The target is a pyridoxamine 5'-phosphate oxidase family protein from Mycobacteriaceae: MTPLSLDAPDVIELLRAHHRVFLFCRDGAGRPIGYAMRSVAYRSATRCLYFATYAKSAKVRHLRSAPEVACLVGDDEGWVSVCGHASVYQPSAAEVDELIGESSPDQRVPEAVVTNVRDRLLSGKRCFIGLTLNQIRAADLPDRRA

The starting antibody Fv, numbered sequentially along each chain, is: VH: QVQLQESGPGLVKPSETLSLTCTVSGFSVSYSNWHWVRQAPGKGLEWLGVIFGGVAAFYNTPFTSRLTISVDTSKNQFSLKLSSVTAADTAVYYCAREEDDFFDHWGQGTLVTVSS VL: EIVLTQSPDFQSVTPKEKVTITCRASQSVDLDVHWYQQKPDQSPKLLIKHVDDLESGIPSRFSGSGSGTDFTLTINSLEAEDAATYYCQQQDSFPFTFGQGTKLEIK

Co-folded model of the target and the binder:
């Protein structure tokens, strides 16, 4: 059994394939606040988990002022608890095409939803949150349940 | 498609606990932020509180000692309990889903009257 | 607490007229203002999110503008079905708050 780390193949596969994320950060008063979000992509080489959010969202301002966050990724069938540093930015058209616009491997996401997110990223109504992971705290993964 | 429906007693006696449930269909209660909002007869909208992702609840200041919001994932529901009610708590109560800082889906509302 | 003050409280309007509703915040809420329409005996309905982003299915006669503390909802050619109460709302800071509402009636 591979030790629990961000480099473990089962952790990488969950982060890449599972898009349900609960993100926890702090509001302007320093109080805990949570967001149910859907990830766009995970890149294991940079340990970066990506989201597309409305640029005018309050979460954008909260993440810029307090960028250290925690996430729970997954569901009852498998999950990981991770920490990271959030960067909020407007992606280039090339980055959008690489991460969103040319592929939707999960048919459970309608093409119209993908097109809407891509168009809003290109127009600037949405921006990326790039969450660079630096720690894994816990997991409940099928291959680790002895 | 996402639907929210409030349920609970329409009449509650003063000093008792008002208890409401919002049943969610077409979406998992575990995946969004869920709010309660109320509207006294002839009055405006008042935000009561939120439960984030089914794990953390925050309440409007006047309600911090009386209000509890909780989730039942097995029934895909979230609930409101408001203790020590008075006539001032008579209102239509709405549940709502937050999508990225705004309320995109609302229940139909349920009137709760606080009366002896 | 951030207070949202709408103006006017009430307005009787003629169809095809331009209607402007304002929302003033007691401190900056940046761009985190949303507008809802509530018809009699109905739940609120989202019209505009984040100041000026029209919700899908909402007619183009509705528009929004503003930033910081001053926000405006505009109906450019009023229709009879637009008779309703309109609320602005902020989620910049806890507690989240609504404006007191603006009721529009048709003459």
């Amino acid at each position: 059994m591979t030790p629990l780390s961000l480099d473990a193949p089962d952790v990488i596969e969950l982060l890449r394939a599972h898009h349900r994320v609960f993100l926890f950060c702090r509001d302007g008063a320093g109080r805990p606040i949570g967001y149910a979000m859907r990830s766009v992509a995970y890149r294991s080489a940079t340990r970066c988990l990506y989201f597309a959010t409305y640029a005018k969202s309050a979460k954008v301002r909260h993440l810029r002022s307090a960028p250290e966050v925690a996430c729970l990724v997954g569901d009852d069938e498998g999950w990981v608890s991770v920490c990271g540093h959030a960067s909020v930015y407007q992606p280039s058209a090339a980055e959008v095409d690489e991460l969103i616009g040319e592929s939707s491997p999960d048919q459970r996401v309608p093409e119209a939803v993908v097109t809407n997110v891509r168009d809003r990223l290109l127009s600037g109504k949405r921006c990326f949150i790039g969450l660079t992971l630096n720690q894994i705290r816990a997991a409940d993964l099928p291959d680790r349940r002895a | 498609q996402v639907q929210l429906q409030e349920s609970g007693p329409g009449l509650v006696k003063p000093s008792e606990t008002l208890s409401l449930t919002c049943t969610v269909s077409g979406f998992s209660v575990s995946y969004s932020n869920w709010h309660w909002v109320r509207q006294a007869p002839g009055k405006g909208l008042e935000w009561l509180g939120v439960i984030f992702g089914g794990v953390a609840a925050f309440y409007n200041t006047p309600f911090t000692s009386r209000l509890t919001i909780s989730v039942d994932t097995s029934k895909n529901q979230f609930s409101l309990k408001l203790s020590s009610v008075t006539a001032a708590d008579t209102a239509v109560y709405y549940c709502a889903r937050e999508e990225d800082d705004f309320f995109d889906h609302w229940g139909q509302g349920t009137l709760v009257t606080v009366s002896s | 607490e951030i207070v949202l003050t709408q103006s006017p409280d009430f307005q009787s309007v003629t169809p095809k007229e331009k209607v402007t509703i304002t929302c003033r915040a007691s401190q900056s809420v940046d761009l985190d203002v949303h507008w809802y329409q509530q018809k009699p005996d109905q739940s609120p309905k989202l019209l505009i999110k984040h100041v000026d982003d029209l919700e899908s299915g909402i007619p183009s006669r509705f528009s929004g503008s503003g930033s910081g503390t001053d926000f405006t909802l505009t109906i450019n050619s009023l229709e009879a079905e637009d008779a309703a109460t309109y609320y602005c709302q902020q989620q910049d800071s806890f507690p989240f708050t609504f404006g007191q509402g603006t009721k529009l009636e048709i003459k």

All structures and effects on binding described here are a prediction model's presumably reasonable estimates, and none has been measured.

Round 1 makes the light-chain edits L31→I and D92→R, and predicted affinity is lower. In the starting design, L31 rests against target K56 and D92 forms a salt bridge with target R61. The variant has no reliably modelled pose, so its contacts are unknown. Placing one arginine opposite another is a plausible cause, though the isoleucine may contribute. The starting design remains the baseline.

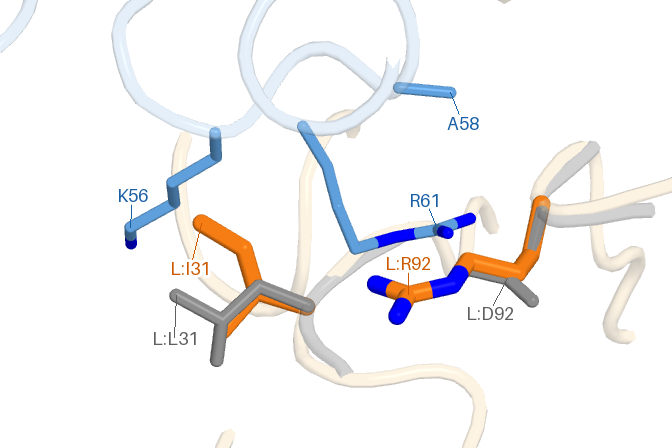
Light-chain D92→R and L31→I are overlaid on the earlier pose near target K56, A58 and R61, with old side chains gray, new ones orange and target residues blue. Dashes in these pictures mark polar contacts in a single prediction; the discussion ignores those that don't recur across predictions.

Round 2 pairs heavy-chain F58→R with D100→E, which is predicted to be advantageous. In CDR-H2, F58 only lies against target P32. Arginine hydrogen-bonds to that residue's backbone, forms a salt bridge with target D27 and lies along target R31 despite their like charges. In CDR-H3, the longer glutamate gives up a hydrogen bond to target S57 but reaches target R126 while keeping the salt bridge to K59. Either new charge pair could explain the gain, and both edits enter the baseline.

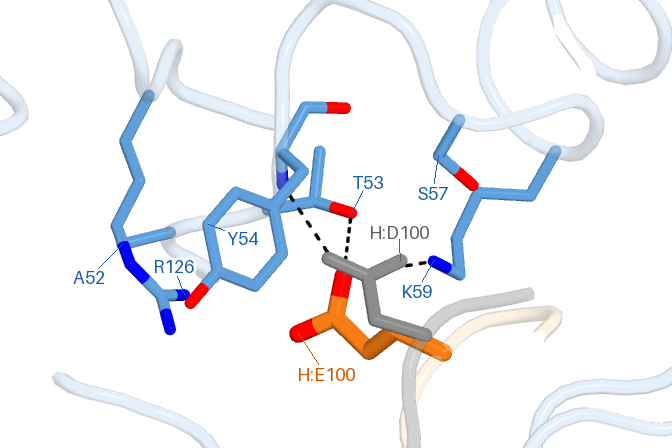
Heavy-chain D100→E is shown among target T53, Y54, S57, K59 and R126.

With heavy-chain D101→I and light-chain D92→Q in round 3, predicted binding is much weaker. D101 hydrogen-bonds to target S57 and the backbone of A58, which an isoleucine side chain cannot do. Glutamine lacks the charge that pairs D92 with target R61. The variant cannot be placed with confidence, so these losses are inferred from chemistry.

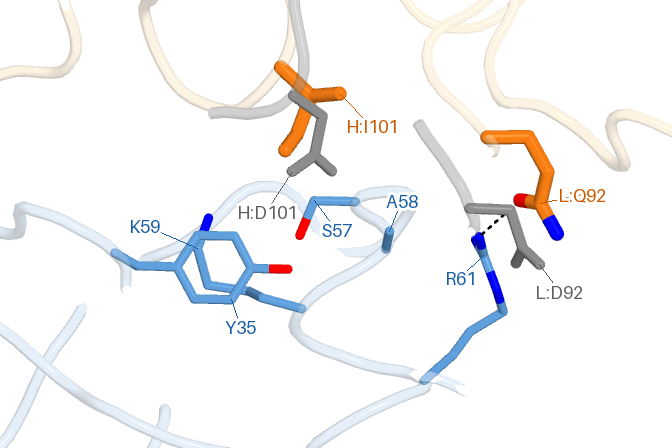
Heavy-chain D101→I and light-chain D92→Q appear beside target S57, A58, K59 and R61.

Round 4 introduces heavy-chain A56→L and light-chain L31→F, and the pair is expected to help. A56 has no lasting contact, whereas leucine just reaches target F24. Phenylalanine in CDR-L1 meets target K56 as its predecessor does, perhaps offering a broader face to the lysine's hydrocarbon stem. Heavy-chain D101 loses its hydrogen bond to target S57, so the contacts explain the gain only in part. Both edits are kept.

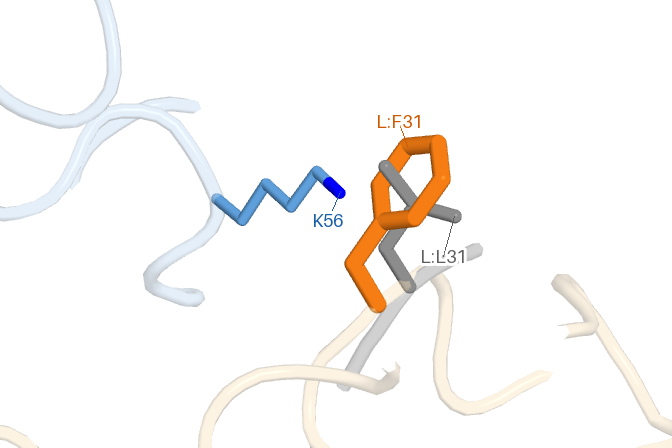
Light-chain L31→F is shown with target K56.

In round 5, heavy-chain Y31→F and F52→M give higher predicted affinity. Y31, in CDR-H1, lies against target R20 and hydrogen-bonds to Q107. Without the hydroxyl, the ring settles among target L72, G74, D75 and W79, a partly nonpolar patch that may suit it better. At position 52, methionine contacts target I33 in place of F22. Nearby, heavy-chain F27 gains contact with target R20, heavy-chain N33 meets target F22, and heavy-chain S28 hydrogen-bonds to target D76. Although heavy-chain E100 loses its hydrogen bonds to target T53 and Y54, this becomes the baseline.

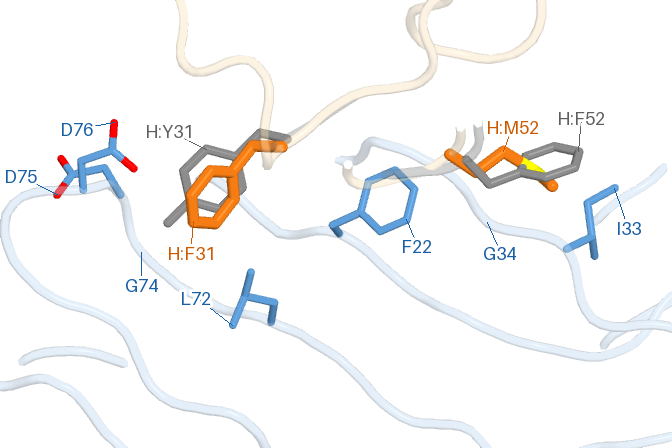
Heavy-chain Y31→F and F52→M are shown near target F22, I33, L72 and D75, with the old binder overlaid on the new pose.

Round 6 tries heavy-chain R58→V and D101→Y, a combination predicted to be severely damaging. Valine cannot reproduce the arginine's bonds to target D27 and P32. Tyrosine puts a bulky neutral ring where D101 now pairs with target K59 and hydrogen-bonds to S57. No dependable pose emerges, but the removal of charged partners from both loops is a likely reason.

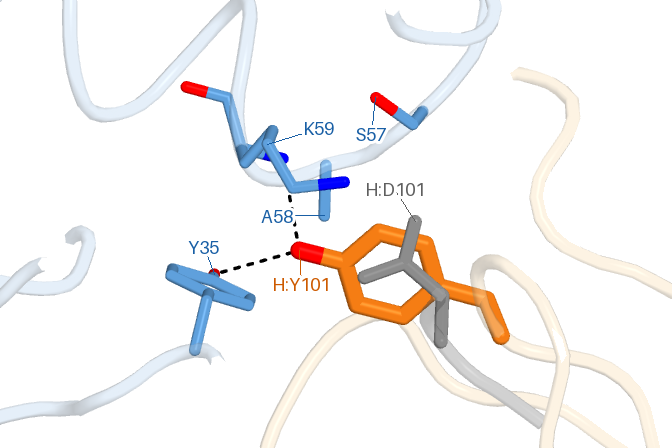
Heavy-chain D101→Y is drawn with target Y35, S57, A58 and K59.

Heavy-chain M52→W and R58→F follow in round 7, and predicted affinity is far lower. Tryptophan spreads beyond target I33 to P32 and G34, while phenylalanine touches P32 without the arginine's hydrogen bond or salt bridge. The binder shifts, separating heavy-chain S28 from target D76 and heavy-chain F31 from target L72. The larger ring's added contact apparently cannot make up for these losses.

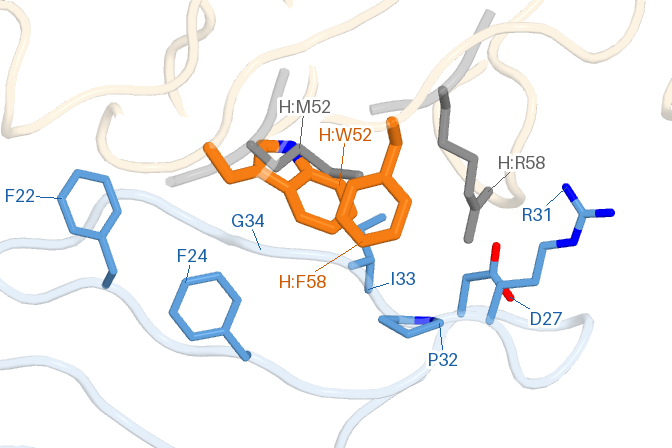
Heavy-chain M52→W and R58→F appear with target D27, R31, P32, I33 and G34.

Round 8 combines heavy-chain M52→W with L56→A, which is expected to hurt. Tryptophan keeps target I33, adds F22 and hydrogen-bonds to the backbone of G34, but alanine loses the leucine's contact with target P32. Heavy-chain F27, S28 and F31 part from target R20, D76 and L72, respectively. Both tryptophan variants thus loosen CDR-H1, hinting that bulk at position 52 disturbs the neighboring loop.

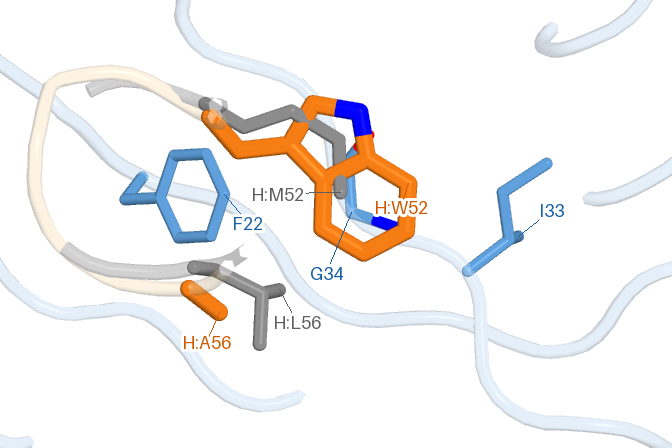
Heavy-chain M52→W and L56→A are shown with target F22, I33 and G34, the old binder overlaid on the new pose.

For heavy-chain R58→F with light-chain F31→I, in round 9, predicted binding is much weaker. The new phenylalanine finds no steady partner, giving up target D27, R31 and P32. Isoleucine only grazes target K56 and R61, where the ring had rested on K56. The pose moves and CDR-H1 again loses contacts, which suggests that the original residues help hold the binder's orientation.

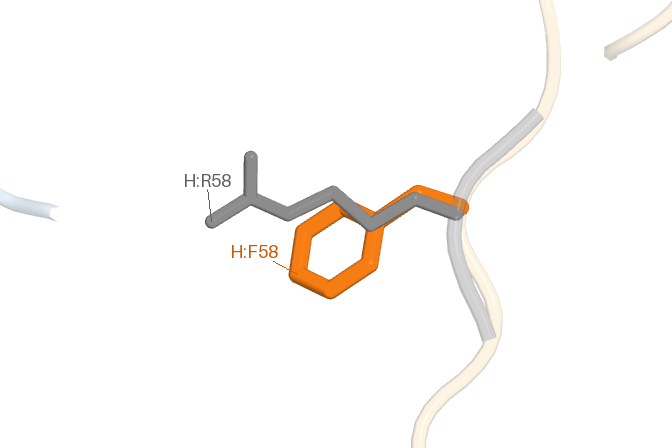
Heavy-chain R58→F is shown with the old binder overlaid on the new pose and no target residue near enough to draw.

Round 10 makes heavy-chain E98→D and light-chain F31→I, and these are predicted to be strongly damaging. Shortening E98 removes only a glancing contact with target A36, and isoleucine still lies against target K56. These small changes do not explain so large an effect. It may be indirect, since heavy-chain D101 loses its salt bridge to target K59, and hydrogen bonds to target D76 from heavy-chain S28 and to target A58 from light-chain D32 disappear.

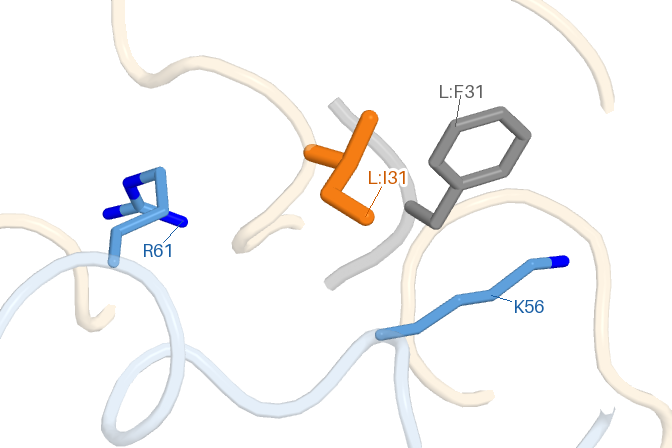
Light-chain F31→I appears beside target K56 and R61.

Round 11 restores two starting residues through heavy-chain F31→Y and L56→A, and predicted affinity is much lower. Tyrosine leaves target L72 and W79 to lie against R20 and hydrogen-bond to D75, while alanine lets go of target P32. The binder shifts, and heavy-chain M52 loses target I33. The hydroxyl may draw the ring toward polar partners at the expense of its nonpolar seat, though its effect cannot be separated from the alanine's.

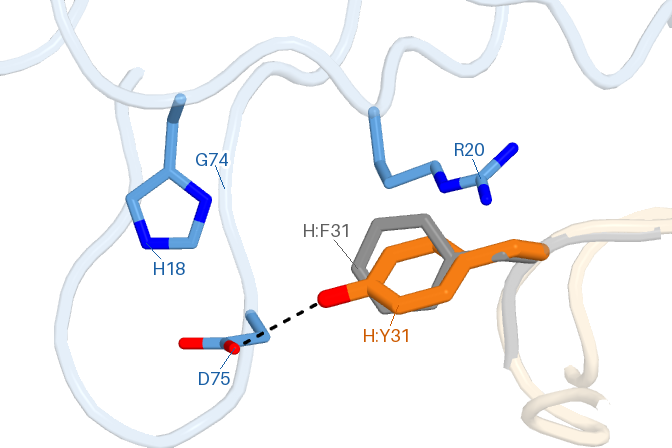
Heavy-chain F31→Y is shown near target H18, R20, G74 and D75, with the old binder overlaid on the new pose.

In round 12, heavy-chain E100→W and light-chain F31→T are expected to hurt greatly. The first replaces the acid paired with target R126 by a large neutral ring, and the second leaves much less surface to cover target K56. Either could unseat the binder, but the modelled pose is too uncertain to tell.

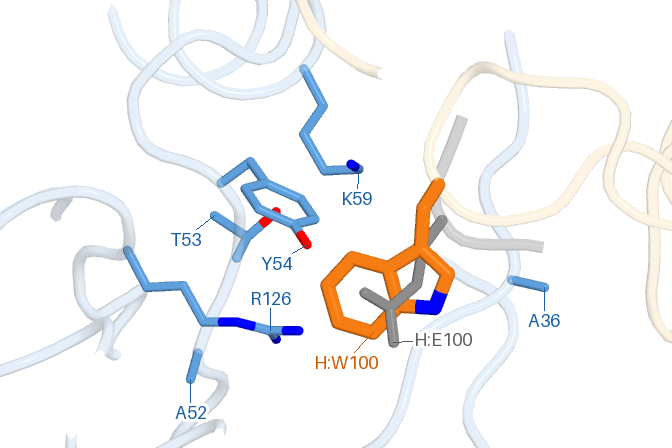
Heavy-chain E100→W is drawn among target A36, T53, Y54, K59 and R126.

Round 13 brings heavy-chain E100→M and light-chain D30→N, with far weaker predicted binding. Methionine lies against target Y54 but forms no salt bridge to R126. Asparagine contacts target R61 more fully than the aspartate does, although without a complementary charge. Light-chain D52 also loses its salt bridge to target K125. Since both replacements roughly preserve size, charge seems to be what this basic surface favors.

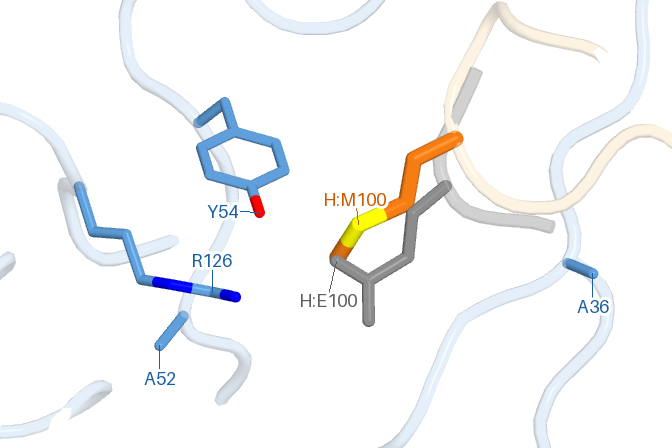
Heavy-chain E100→M is shown with target A36, A52, Y54 and R126.

The light-chain edits F31→V and D52→N make up round 14, and predicted affinity is lower. Valine still touches target K56. In CDR-L2, asparagine trades the salt bridge with target K125 for a hydrogen bond to K56. A smaller nonpolar surface and a neutral amide may each be a poorer match for these lysines.

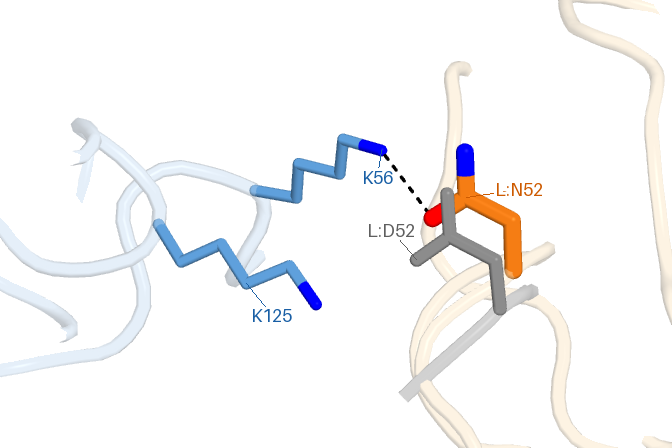
Light-chain D52→N appears with target K56 and K125.

Round 15 tests heavy-chain F31→H and R58→V, which are predicted to be damaging. The more polar histidine leaves the patch around target L72 and W79 for R20, much as tyrosine does. Valine makes no lasting contact in place of the arginine's links to target D27, R31 and P32. Both losses plausibly count, and the baseline is still the design from round 5.

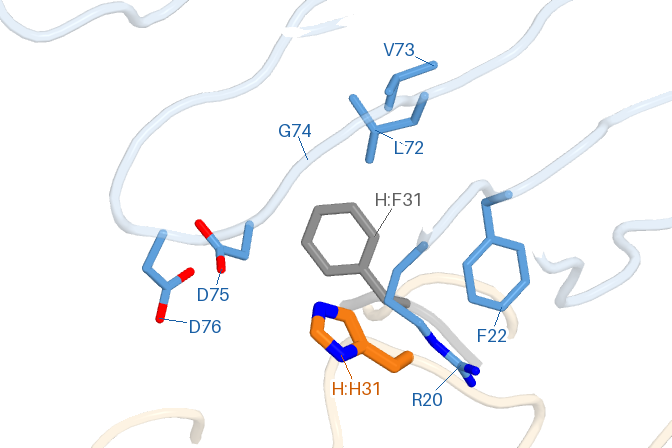
Heavy-chain F31→H is drawn near target R20, F22, L72, G74 and D75.

With heavy-chain E99→D and light-chain Q91→K in round 16, predicted binding is stronger. The shorter acid keeps its salt bridge to target R20 and releases A36, while lysine in CDR-L3, like glutamine, only brushes target A58. These contacts offer no clear explanation. The gain may come from small adjustments nearby, as heavy-chain F102 meets target Y54 and light-chain H50 meets target K56, although light-chain D52 and D53 lose bonds to target K125 and Y54. Both edits join the baseline.

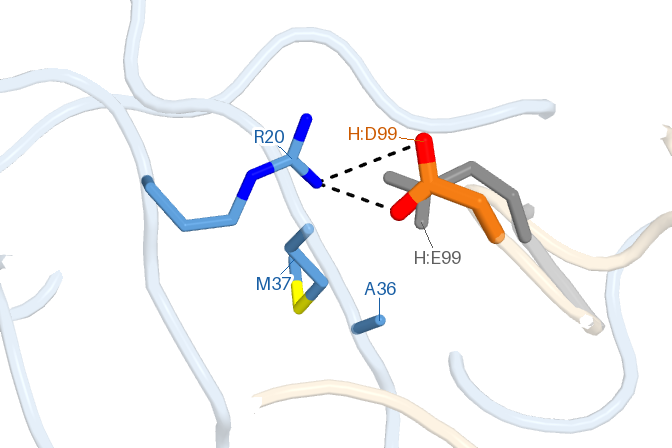
Heavy-chain E99→D is shown beside target R20, A36 and M37.

Round 17 makes heavy-chain F27→I and F102→W, and the pair is expected to hurt. Each new side chain keeps its predecessor's partner, target R20 and Y54 respectively. However, heavy-chain D99 loses its salt bridge to that arginine, and light-chain K49 its hydrogen bond to that tyrosine. The altered shapes may disturb polar bonds to the same target residues, and neither edit is kept.

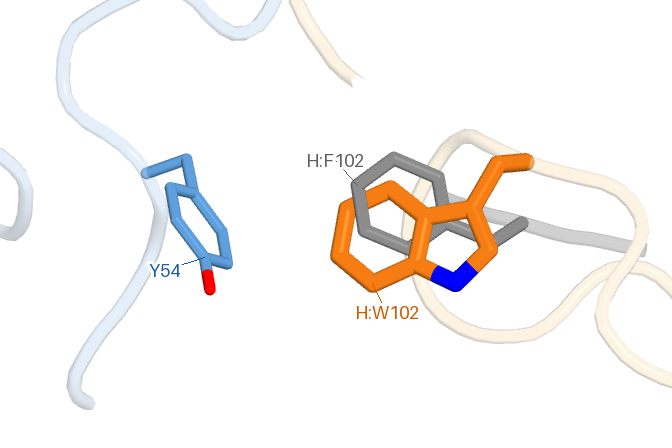
Heavy-chain F102→W appears with target Y54.

The best design overall comes from round 16, with predicted affinity far higher than at the start. It carries heavy-chain Y31→F, F52→M, A56→L, F58→R, E99→D and D100→E, together with light-chain L31→F and Q91→K: VH: QVQLQESGPGLVKPSETLSLTCTVSGFSVSFSNWHWVRQAPGKGLEWLGVIMGGVLARYNTPFTSRLTISVDTSKNQFSLKLSSVTAADTAVYYCAREDEDFFDHWGQGTLVTVSS VL: EIVLTQSPDFQSVTPKEKVTITCRASQSVDFDVHWYQQKPDQSPKLLIKHVDDLESGIPSRFSGSGSGTDFTLTINSLEAEDAATYYCQQKDSFPFTFGQGTKLEIK

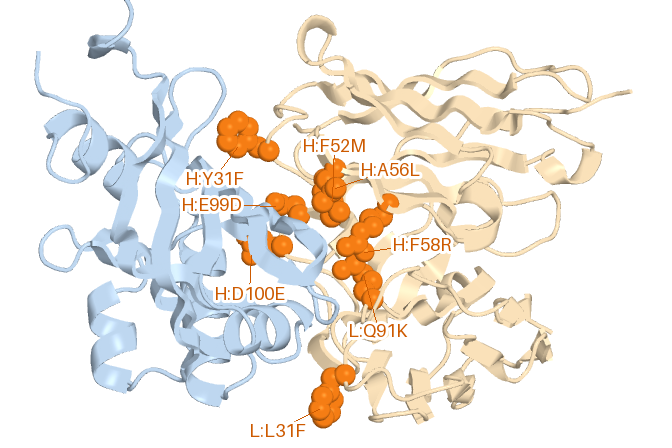
The whole final complex has the target in pale blue, the binder in pale orange and the side chains that differ from the start as orange spheres.

The predictions favor a binder that meets this target's basic residues with acids. Heavy-chain D99, E100 and D101 pair with target R20, R126 and K59. Light-chain D30 and D92 pair with target R61, and light-chain D52 and D53 with target K56 and R120. The charges are reversed at heavy-chain position 58, where a long, basic arginine reaches target D27 and the backbone of P32.

Around these pairs, the favored side chains are nonpolar and of particular shapes. They are phenylalanine at heavy-chain 31 for the patch around target L72, methionine and leucine at heavy-chain 52 and 56 for target I33 and P32, and phenylalanine at light-chain 31 for target K56.

Because the edits come in pairs, each single preference is an inference. The predictions nonetheless argue against neutralizing or reversing the interface acids, replacing heavy-chain R58 with a nonpolar residue, putting a polar ring at heavy-chain 31 or tryptophan at heavy-chain 52, and shrinking heavy-chain L56 or light-chain F31.